The target is the immunity protein Imm1 from Actinomycetes, or possibly one domain of it: MGVSLYYTARRATPLTDAELTAVGQVVDTYNANAPFSLEEEGLYLYDRLESGTVLDGSTKLPTADDRAVPSLVHWLAGITALRSAVPDAHWTFTLDDYEIDWDDHTGYHLPGLAD

The starting binder is a nanobody of 126 residues: EVQLVESGGGLVQAGDSLRLSCTASGRTSSIYLMAWFRQAPGKEREFVSVIGWYSGVADYADSVRGRFSISADSAKNTVYLQMNSLKPEDTAVYYCAVLGLTGPWGSRPREDYSHWGQGTQVTVSS

The two are predicted to dock like this:
Amino acid sequence: MGVSLYYTARRATPLTDAELTAVGQVVDTYNANAPFSLEEEGLYLYDRLESGTVLDGSTKLPTADDRAVPSLVHWLAGITALRSAVPDAHWTFTLDDYEIDWDDHTGYHLPGLAD
Amino acid sequence: EVQLVESGGGLVQAGDSLRLSCTASGRTSSIYLMAWFRQAPGKEREFVSVIGWYSGVADYADSVRGRFSISADSAKNTVYLQMNSLKPEDTAVYYCAVLGLTGPWGSRPREDYSHWGQGTQVTVSS
């Protein structure tokens, strides 16, 4: 039984070519440099999107605590970069049912995590 | 809307080297991973190598690891496959393929790839 991160960006207009390039750079870089084996999903983006959604995805954390925390630190940085690539959208980011807070200076953060 | 064109195939002898190219055109902003696959007669298309379009991080099938090298030149929208120490069992049609922004990083089943080139024949005689 694992824990997952969920991230969604909503807006009326599709991603521009510049935004697609920036998203691709983030996803490629963070997935290629994941701290553990890519046997795990990484930043998965769904192919089929509801109307008004421009990005939607999930990533599953490792179940072992010694891998889960470093992975979470990595993906919080990755989703922060992803939101920064598409800033003109309404973002939702959750750890299972827990909404992760955004800070304008530090990006996405969790209380007590590597802080 | 991405178009892929492979080139560089040919007839070579065992032990020779050959360099394949795959040039992407059209809507290249959606490219995420580029991969090489190959298909020998009577066999299914099999994974050879993959590279992250932006990261340059590569991976290989065990059968080619240490002999083949994949690289990307983003300025030219081109991916290369340098094939060294070729063997008769490397004989196949080689295809490049593009994976969009869906799915995990790494080697993926051929069904996940959205666009394919026409293929280039590599024949290795003993």

The site combines a helical stretch of the target, Asp17 to Ala32, with a loop, Tyr44 to Asp47. The nanobody's CDR1 and CDR2 lie against the helix, while CDR3 reaches both helix and loop. Residues are numbered sequentially along each chain, without an antibody scheme. All structures and effects described here come from computational prediction, and none is measured.

Each round makes one or more swaps in the working design, the best sequence so far.

Round 1 swaps Ser29 to Lys, Tyr32 to Trp and Tyr54 to Val, and scores far below the starting nanobody. Originally, Ser29 and Tyr32 in CDR1 hydrogen-bond to target Asp17 and Asn31 respectively, and Tyr54 in CDR2 lies across target Thr21, Gly24, Gln25 and Asp28. The variant cannot be placed reliably on the target, and the drop cannot be assigned to any one swap.

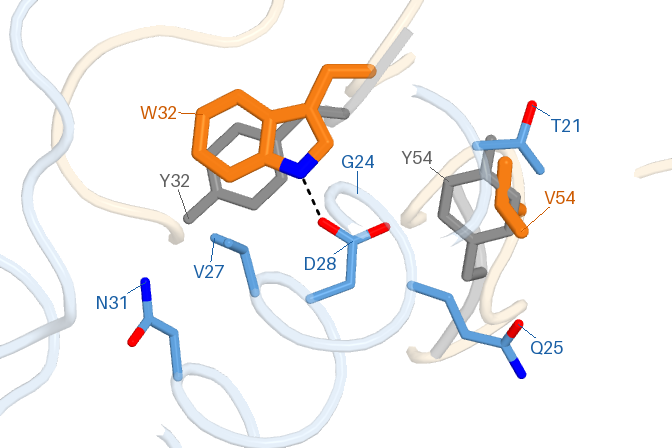
Tyr54 to Val and Tyr32 to Trp near target Gly24, Asp28 and Asn31, with old side chains gray, new ones orange and target residues blue. Throughout, dashed lines are the polar contacts of just the one model drawn; some don't hold up in repeat predictions, and the text doesn't count them.

Round 2 pairs Thr102 to Ile with Trp105 to Lys, both in CDR3. The calculation disfavors the pair. Ile102 still rests on target Asp47, but Lys105 meets target Tyr46 in a different binding pose. Trp105 had hydrogen-bonded to target Asp28 and covered Asn31, Ala32 and Leu38, and the flexible, charged lysine reproduces none of this.

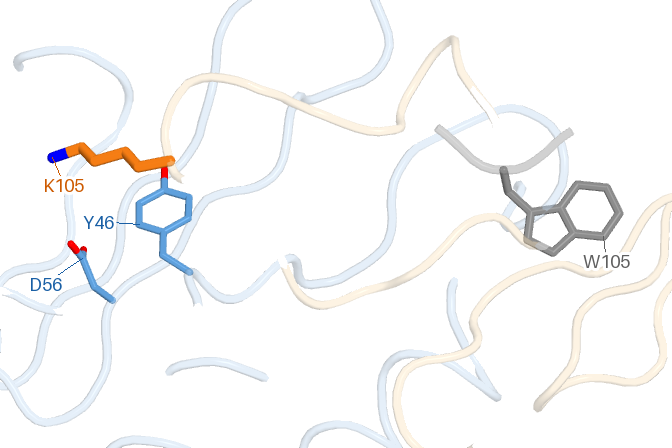
Trp105 to Lys near target Tyr46 and Asp56, with the old binder overlaid on the new pose.

In round 3, Leu33 to Val together with Trp105 to Leu is predicted to be deleterious. Leu33 in CDR1 only grazes target Asp28, and neither new residue keeps a steady contact. Leucine at 105 lacks both the indole's broad face and its hydrogen-bond donor, a plausible cause, although the two swaps are not separated.

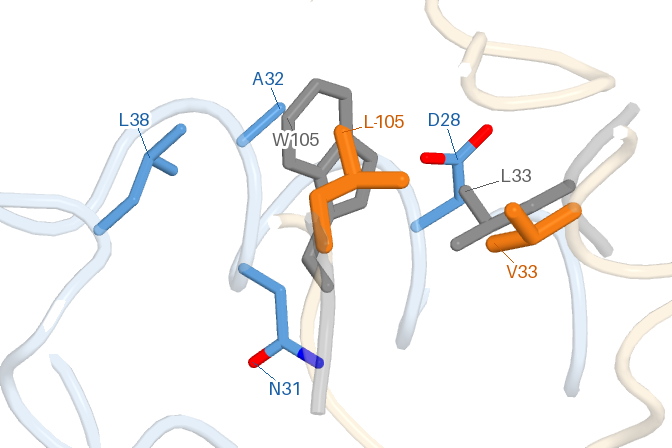
Trp105 to Leu and Leu33 to Val, with target Asp28, Asn31, Ala32 and Leu38.

Round 4 tries Thr102 to Asn alone, which is predicted to be neutral. Asparagine sits against target Asp47 as threonine does, suggesting that one small polar side chain can stand in for another here. The starting nanobody remains the working design.

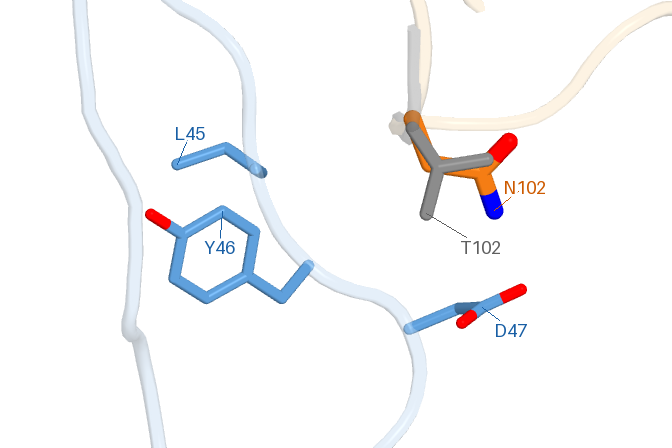
Thr102 to Asn beside target Leu45, Tyr46 and Asp47.

Round 5 combines Trp53 to Leu, Thr102 to Ser and Pro104 to Thr, and scores above the working design. Position 53 bonds to target Asp28 through its backbone, so leucine keeps that link. Ser102 stays on target Asp47, while Thr104 only brushes target Gly42 and Tyr44, the latter a packing partner of the proline.

CDR1 adjusts too: Ser29 gains a backbone-to-backbone hydrogen bond with target Thr21, and Tyr32 picks up target Gly24 while losing its bond to Asn31. Tyr54 lets go of target Thr21. Removing a bulky ring and a rigid proline may let the loops settle differently, but no single swap can take the credit. All three are carried forward.

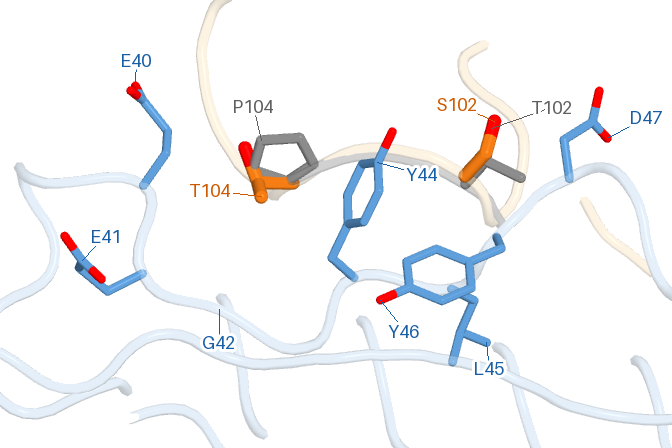
Thr102 to Ser and Pro104 to Thr along target Gly42, Tyr44 and Asp47.

Round 6 swaps Trp105 to Ser and scores about level with the working design. Serine gives up the tryptophan's contacts with target Asp28, Asn31 and Ala32 and touches target Tyr44 instead. Meanwhile, binder Arg108 forms a salt bridge with target Asp28, which may make up for the loss. The swap is not kept.

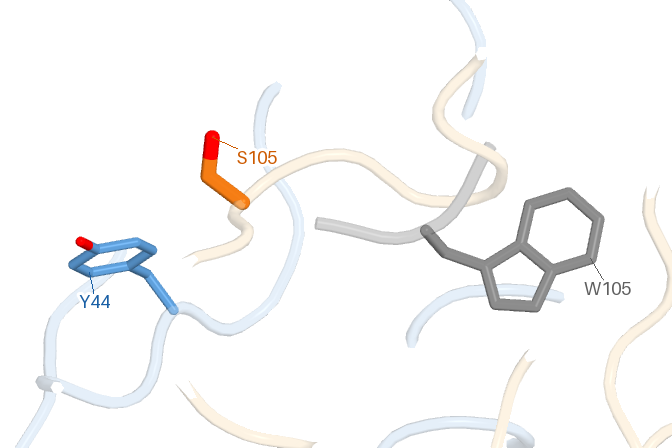
Trp105 to Ser near target Tyr44, with the old binder overlaid on the new pose.

Round 7, Tyr54 to Asn, is strongly disfavored by the calculation. The tyrosine packs against target Gly24, Gln25 and Asp28, and with asparagine no dependable arrangement of the complex emerges. Glycine has no side chain and leaves a flat patch on a helix, which an aromatic ring probably covers better than a short amide.

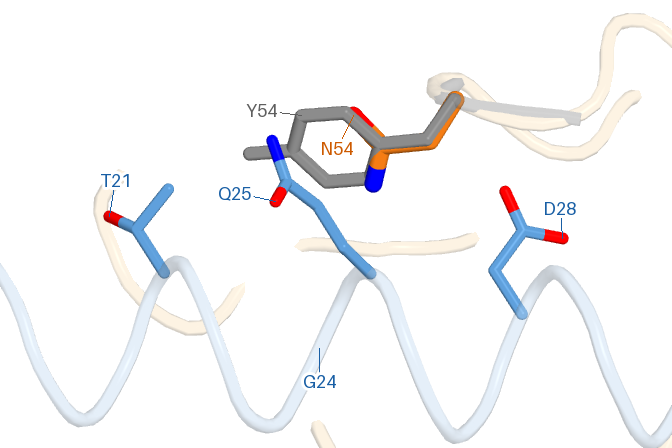
Tyr54 to Asn facing target Thr21, Gly24, Gln25 and Asp28.

Round 8 tries Tyr54 to Ser, which scores below the working design. Serine retains the backbone hydrogen bond to target Asp28 and the packing on Gln25 and Asp28, but no longer reaches Gly24. A new salt bridge between binder Arg27 and target Asp17 does not close the gap. This again points to the ring's value, though the contacts do not explain why serine fares less badly than asparagine.

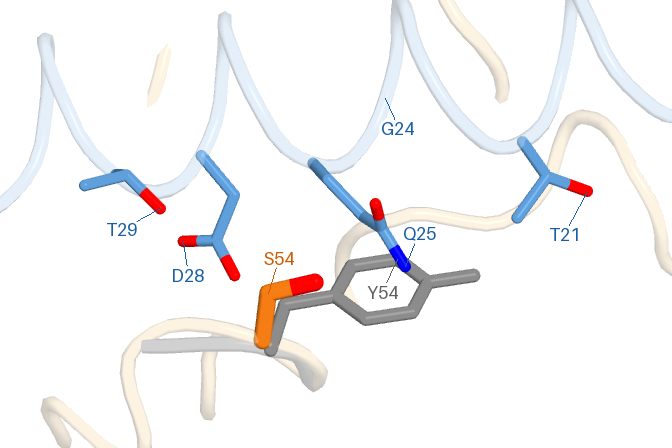
Tyr54 to Ser facing target Gly24, Gln25, Asp28 and Thr29.

Round 9 introduces Ser55 to Lys, Ser102 to Val and Gly103 to Tyr, a set predicted to be strongly deleterious. Ser55 grips target Asp28 with both backbone and side chain, Ser102 lies on target Asp47, and Gly103 skims target Leu43 to Leu45. The variant's placement is too uncertain to yield contacts. Although lysine complements aspartate in charge, larger side chains may simply not fit at these close approaches.

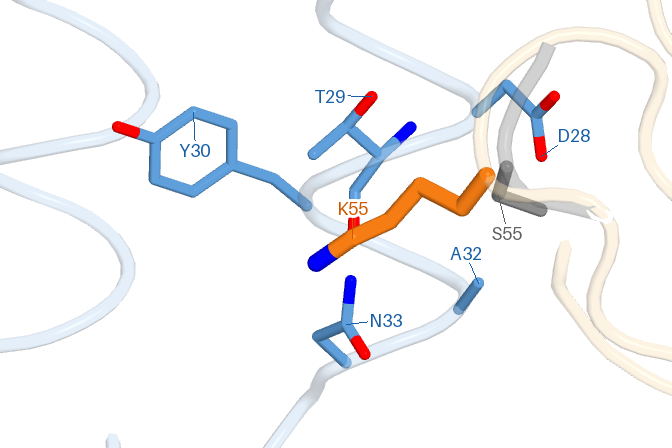
Ser55 to Lys near target Asp28, Thr29 and Ala32, with the variant overlaid on the earlier pose.

In round 10, Gly52 to Leu plus Tyr54 to Lys scores far below the working design. Gly52 sits just within reach of target Asp28, so leucine could crowd it, while lysine removes the ring from target Gly24. With no trustworthy model of the new complex, both explanations remain inferences.

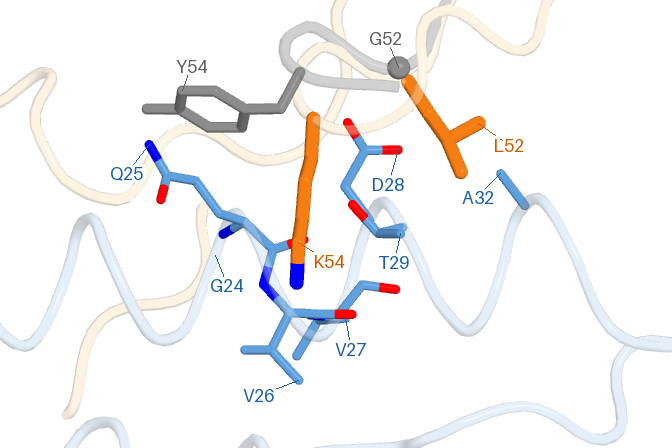
Tyr54 to Lys and Gly52 to Leu near target Gly24, Gln25 and Asp28, with the variant overlaid on the earlier pose.

Round 11 swaps Ser29 to Ala, Tyr32 to Gln and Ser55 to Trp. The calculation heavily disfavors them. In the working design, Ser29 meets target Asp17, Leu20 and Thr21, and Tyr32 covers target Gly24, Val27 and Asp28. The variant finds no convincing pose. Replacing the Ser55 hydroxyl at target Asp28 with a large ring is one likely cost, but the CDR1 swaps may contribute.

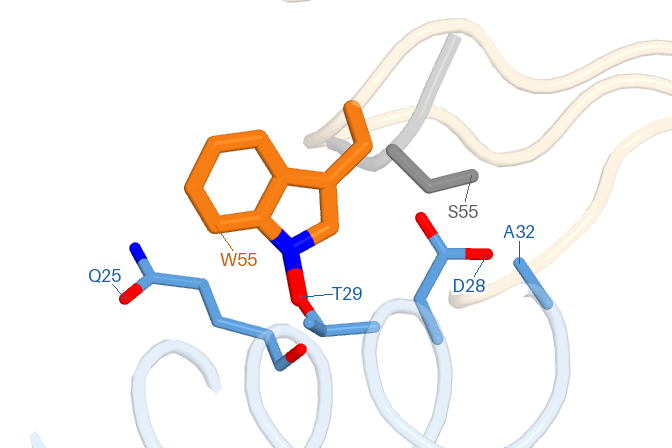
Ser55 to Trp beside target Gln25, Asp28, Thr29 and Ala32.

Round 12 pairs Trp105 to Tyr with Gly106 to Leu and is predicted to be beneficial. Like tryptophan, Tyr105 hydrogen-bonds to target Asp28 and lies on Asn31 and Ala32. It adds a bond to the Asp28 backbone and packing against target Asp28 and Leu38. A hydroxyl at the tip of a ring seems well suited to this partly polar surface. Position 106 has no lasting target contact before or after, though leucine could influence the loop's shape. Both swaps enter the working design.

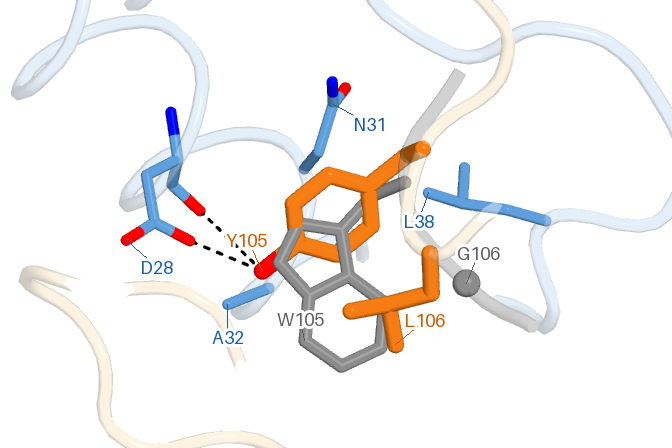
Trp105 to Tyr and Gly106 to Leu, with target Asp28, Asn31, Ala32 and Leu38.

Round 13, with Ser29 to Ala, Tyr32 to Leu and Ser102 to Pro, scores far below the new working design. Ala29 loses the hydrogen bond to target Asp17, the contact with Leu20 and the backbone-to-backbone bond with Thr21. Leu32 keeps the tyrosine's partners, and Pro102 spreads across target Leu45 to Asp47. Yet the unchanged Tyr105 loses its bonds and packing with target Asp28. Added contact in one place can evidently come at the expense of hydrogen bonds in another.

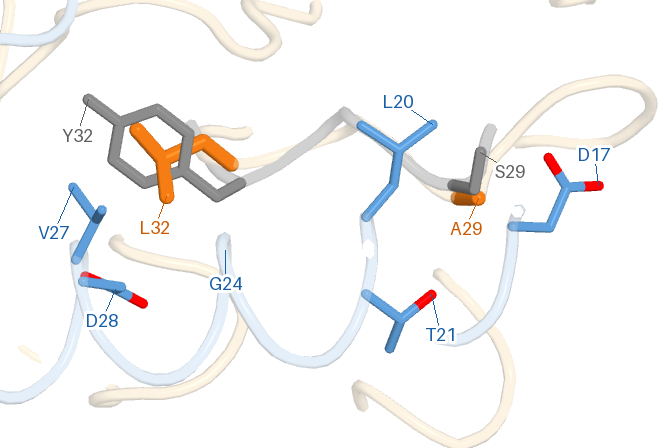
Ser29 to Ala and Tyr32 to Leu along target Asp17, Thr21, Gly24 and Asp28.

Round 14 combines Ser29 to Pro, Tyr32 to Trp and Tyr105 to Leu, and the predicted effect is severely deleterious. Pro29, lacking both a hydroxyl and a backbone NH, retains only target Leu20. Trp32 covers the same residues as tyrosine, while Leu105 leaves target Asp28 and rests on Asn31, Ser37 and Gly42. The pose shifts, with binder Leu101 coming off target Val23 and Ser102 moving from target Asp47 to Tyr44. Lost hydrogen bonds at both 29 and 105 are a reasonable explanation.

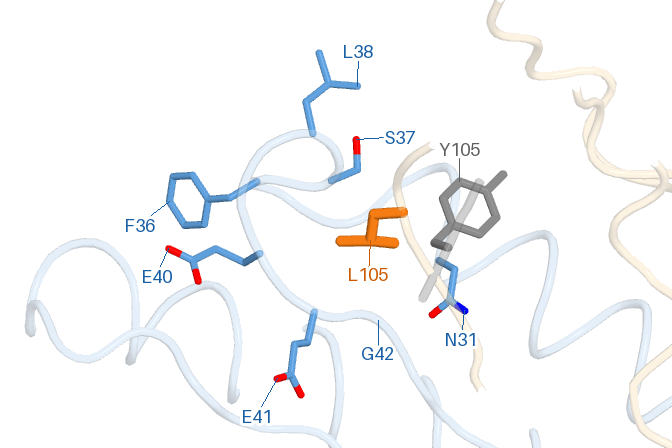
Tyr105 to Leu near target Asn31, Ser37 and Gly42, with the old binder overlaid on the new pose.

In round 15, Thr104 to Tyr is disfavored by the calculation. Threonine makes only glancing contact with target Glu40 and Tyr44, whereas the new ring settles on target Asn31. The pose shifts and Tyr105 loses its hold on target Asp28, suggesting that the neighboring tyrosines compete for the same surface.

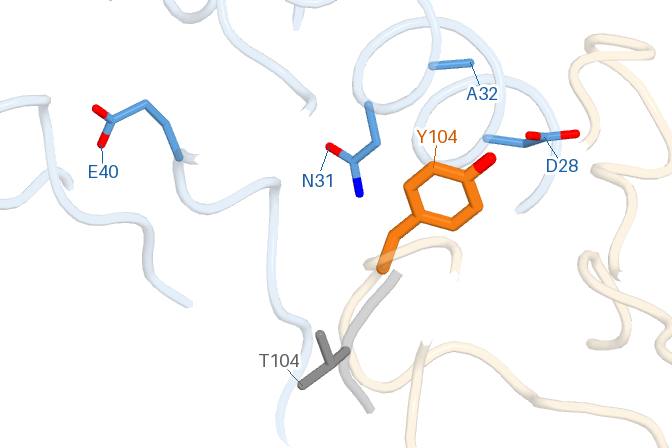
Thr104 to Tyr near target Asp28, Asn31, Ala32 and Glu40.

Round 16 swaps Leu33 to Ala, and the calculation favors it. Neither side chain touches the target consistently, and the one change elsewhere is that Tyr32 loses contact with target Val27. The contacts therefore do not explain the gain, which might arise from packing within the nanobody. The swap is kept.

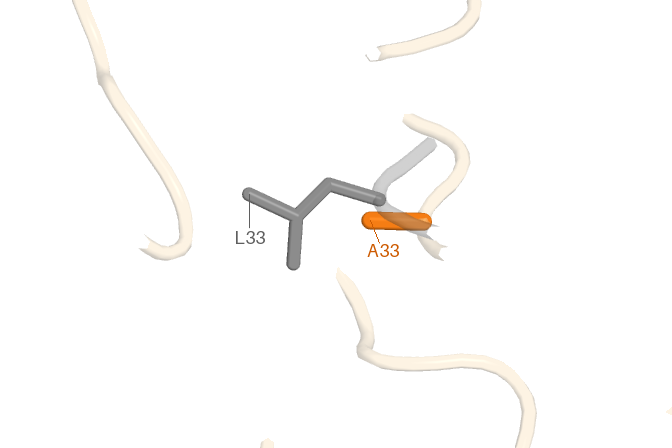
Leu33 to Ala, with no target residue close enough to be drawn.

The best design overall carries Leu33 to Ala, Trp53 to Leu, Thr102 to Ser, Pro104 to Thr, Trp105 to Tyr and Gly106 to Leu. It scores far above the starting nanobody, and its interface is predicted with confidence. Its sequence is: EVQLVESGGGLVQAGDSLRLSCTASGRTSSIYAMAWFRQAPGKEREFVSVIGLYSGVADYADSVRGRFSISADSAKNTVYLQMNSLKPEDTAVYYCAVLGLSGTYLSRPREDYSHWGQGTQVTVSS

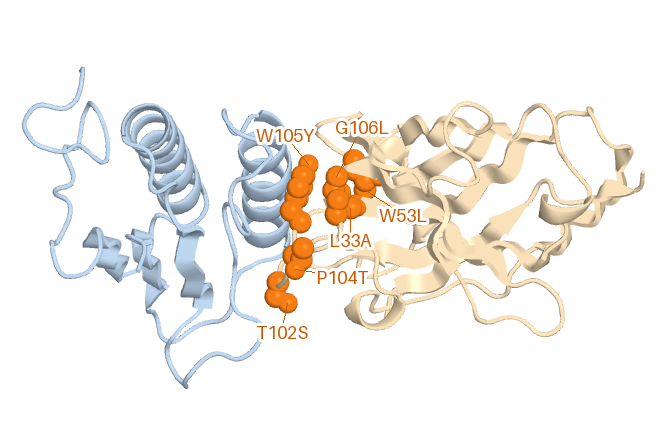
The final complex, with the target pale blue, the binder pale orange and the side chains that differ from the start as orange spheres.

Against Imm1, the predictions favor a binder that surrounds target Asp28 with hydrogen bonds, supplied by the backbone of binder positions 53 to 55 and the hydroxyls of Ser55 and Tyr105. The clearest side-chain preference is for tyrosine at 54, lying over target Gly24. Tyr32 shares that patch, and Ser29 secures target Asp17 and Thr21, though the evidence for positions 29, 32 and 55 comes only from combined swaps. Binder Val57 and Leu101 add nonpolar packing on target Ala32 and Val23. Along the target loop, the favored design uses small residues, with Ser102 hydrogen-bonded to target Asp47 and Gly103 to the backbone of target Leu45. Away from direct contact, alanine is preferred to leucine at binder position 33.

The predictions argue against replacing Tyr54 or putting a large ring at 104 and, less certainly, against bulk at 52, 55 or 103. At 105 they favor the design with tyrosine, tolerate serine when Arg108 steps in, and disfavor the combinations with leucine or lysine, neither of which keeps the bond to target Asp28.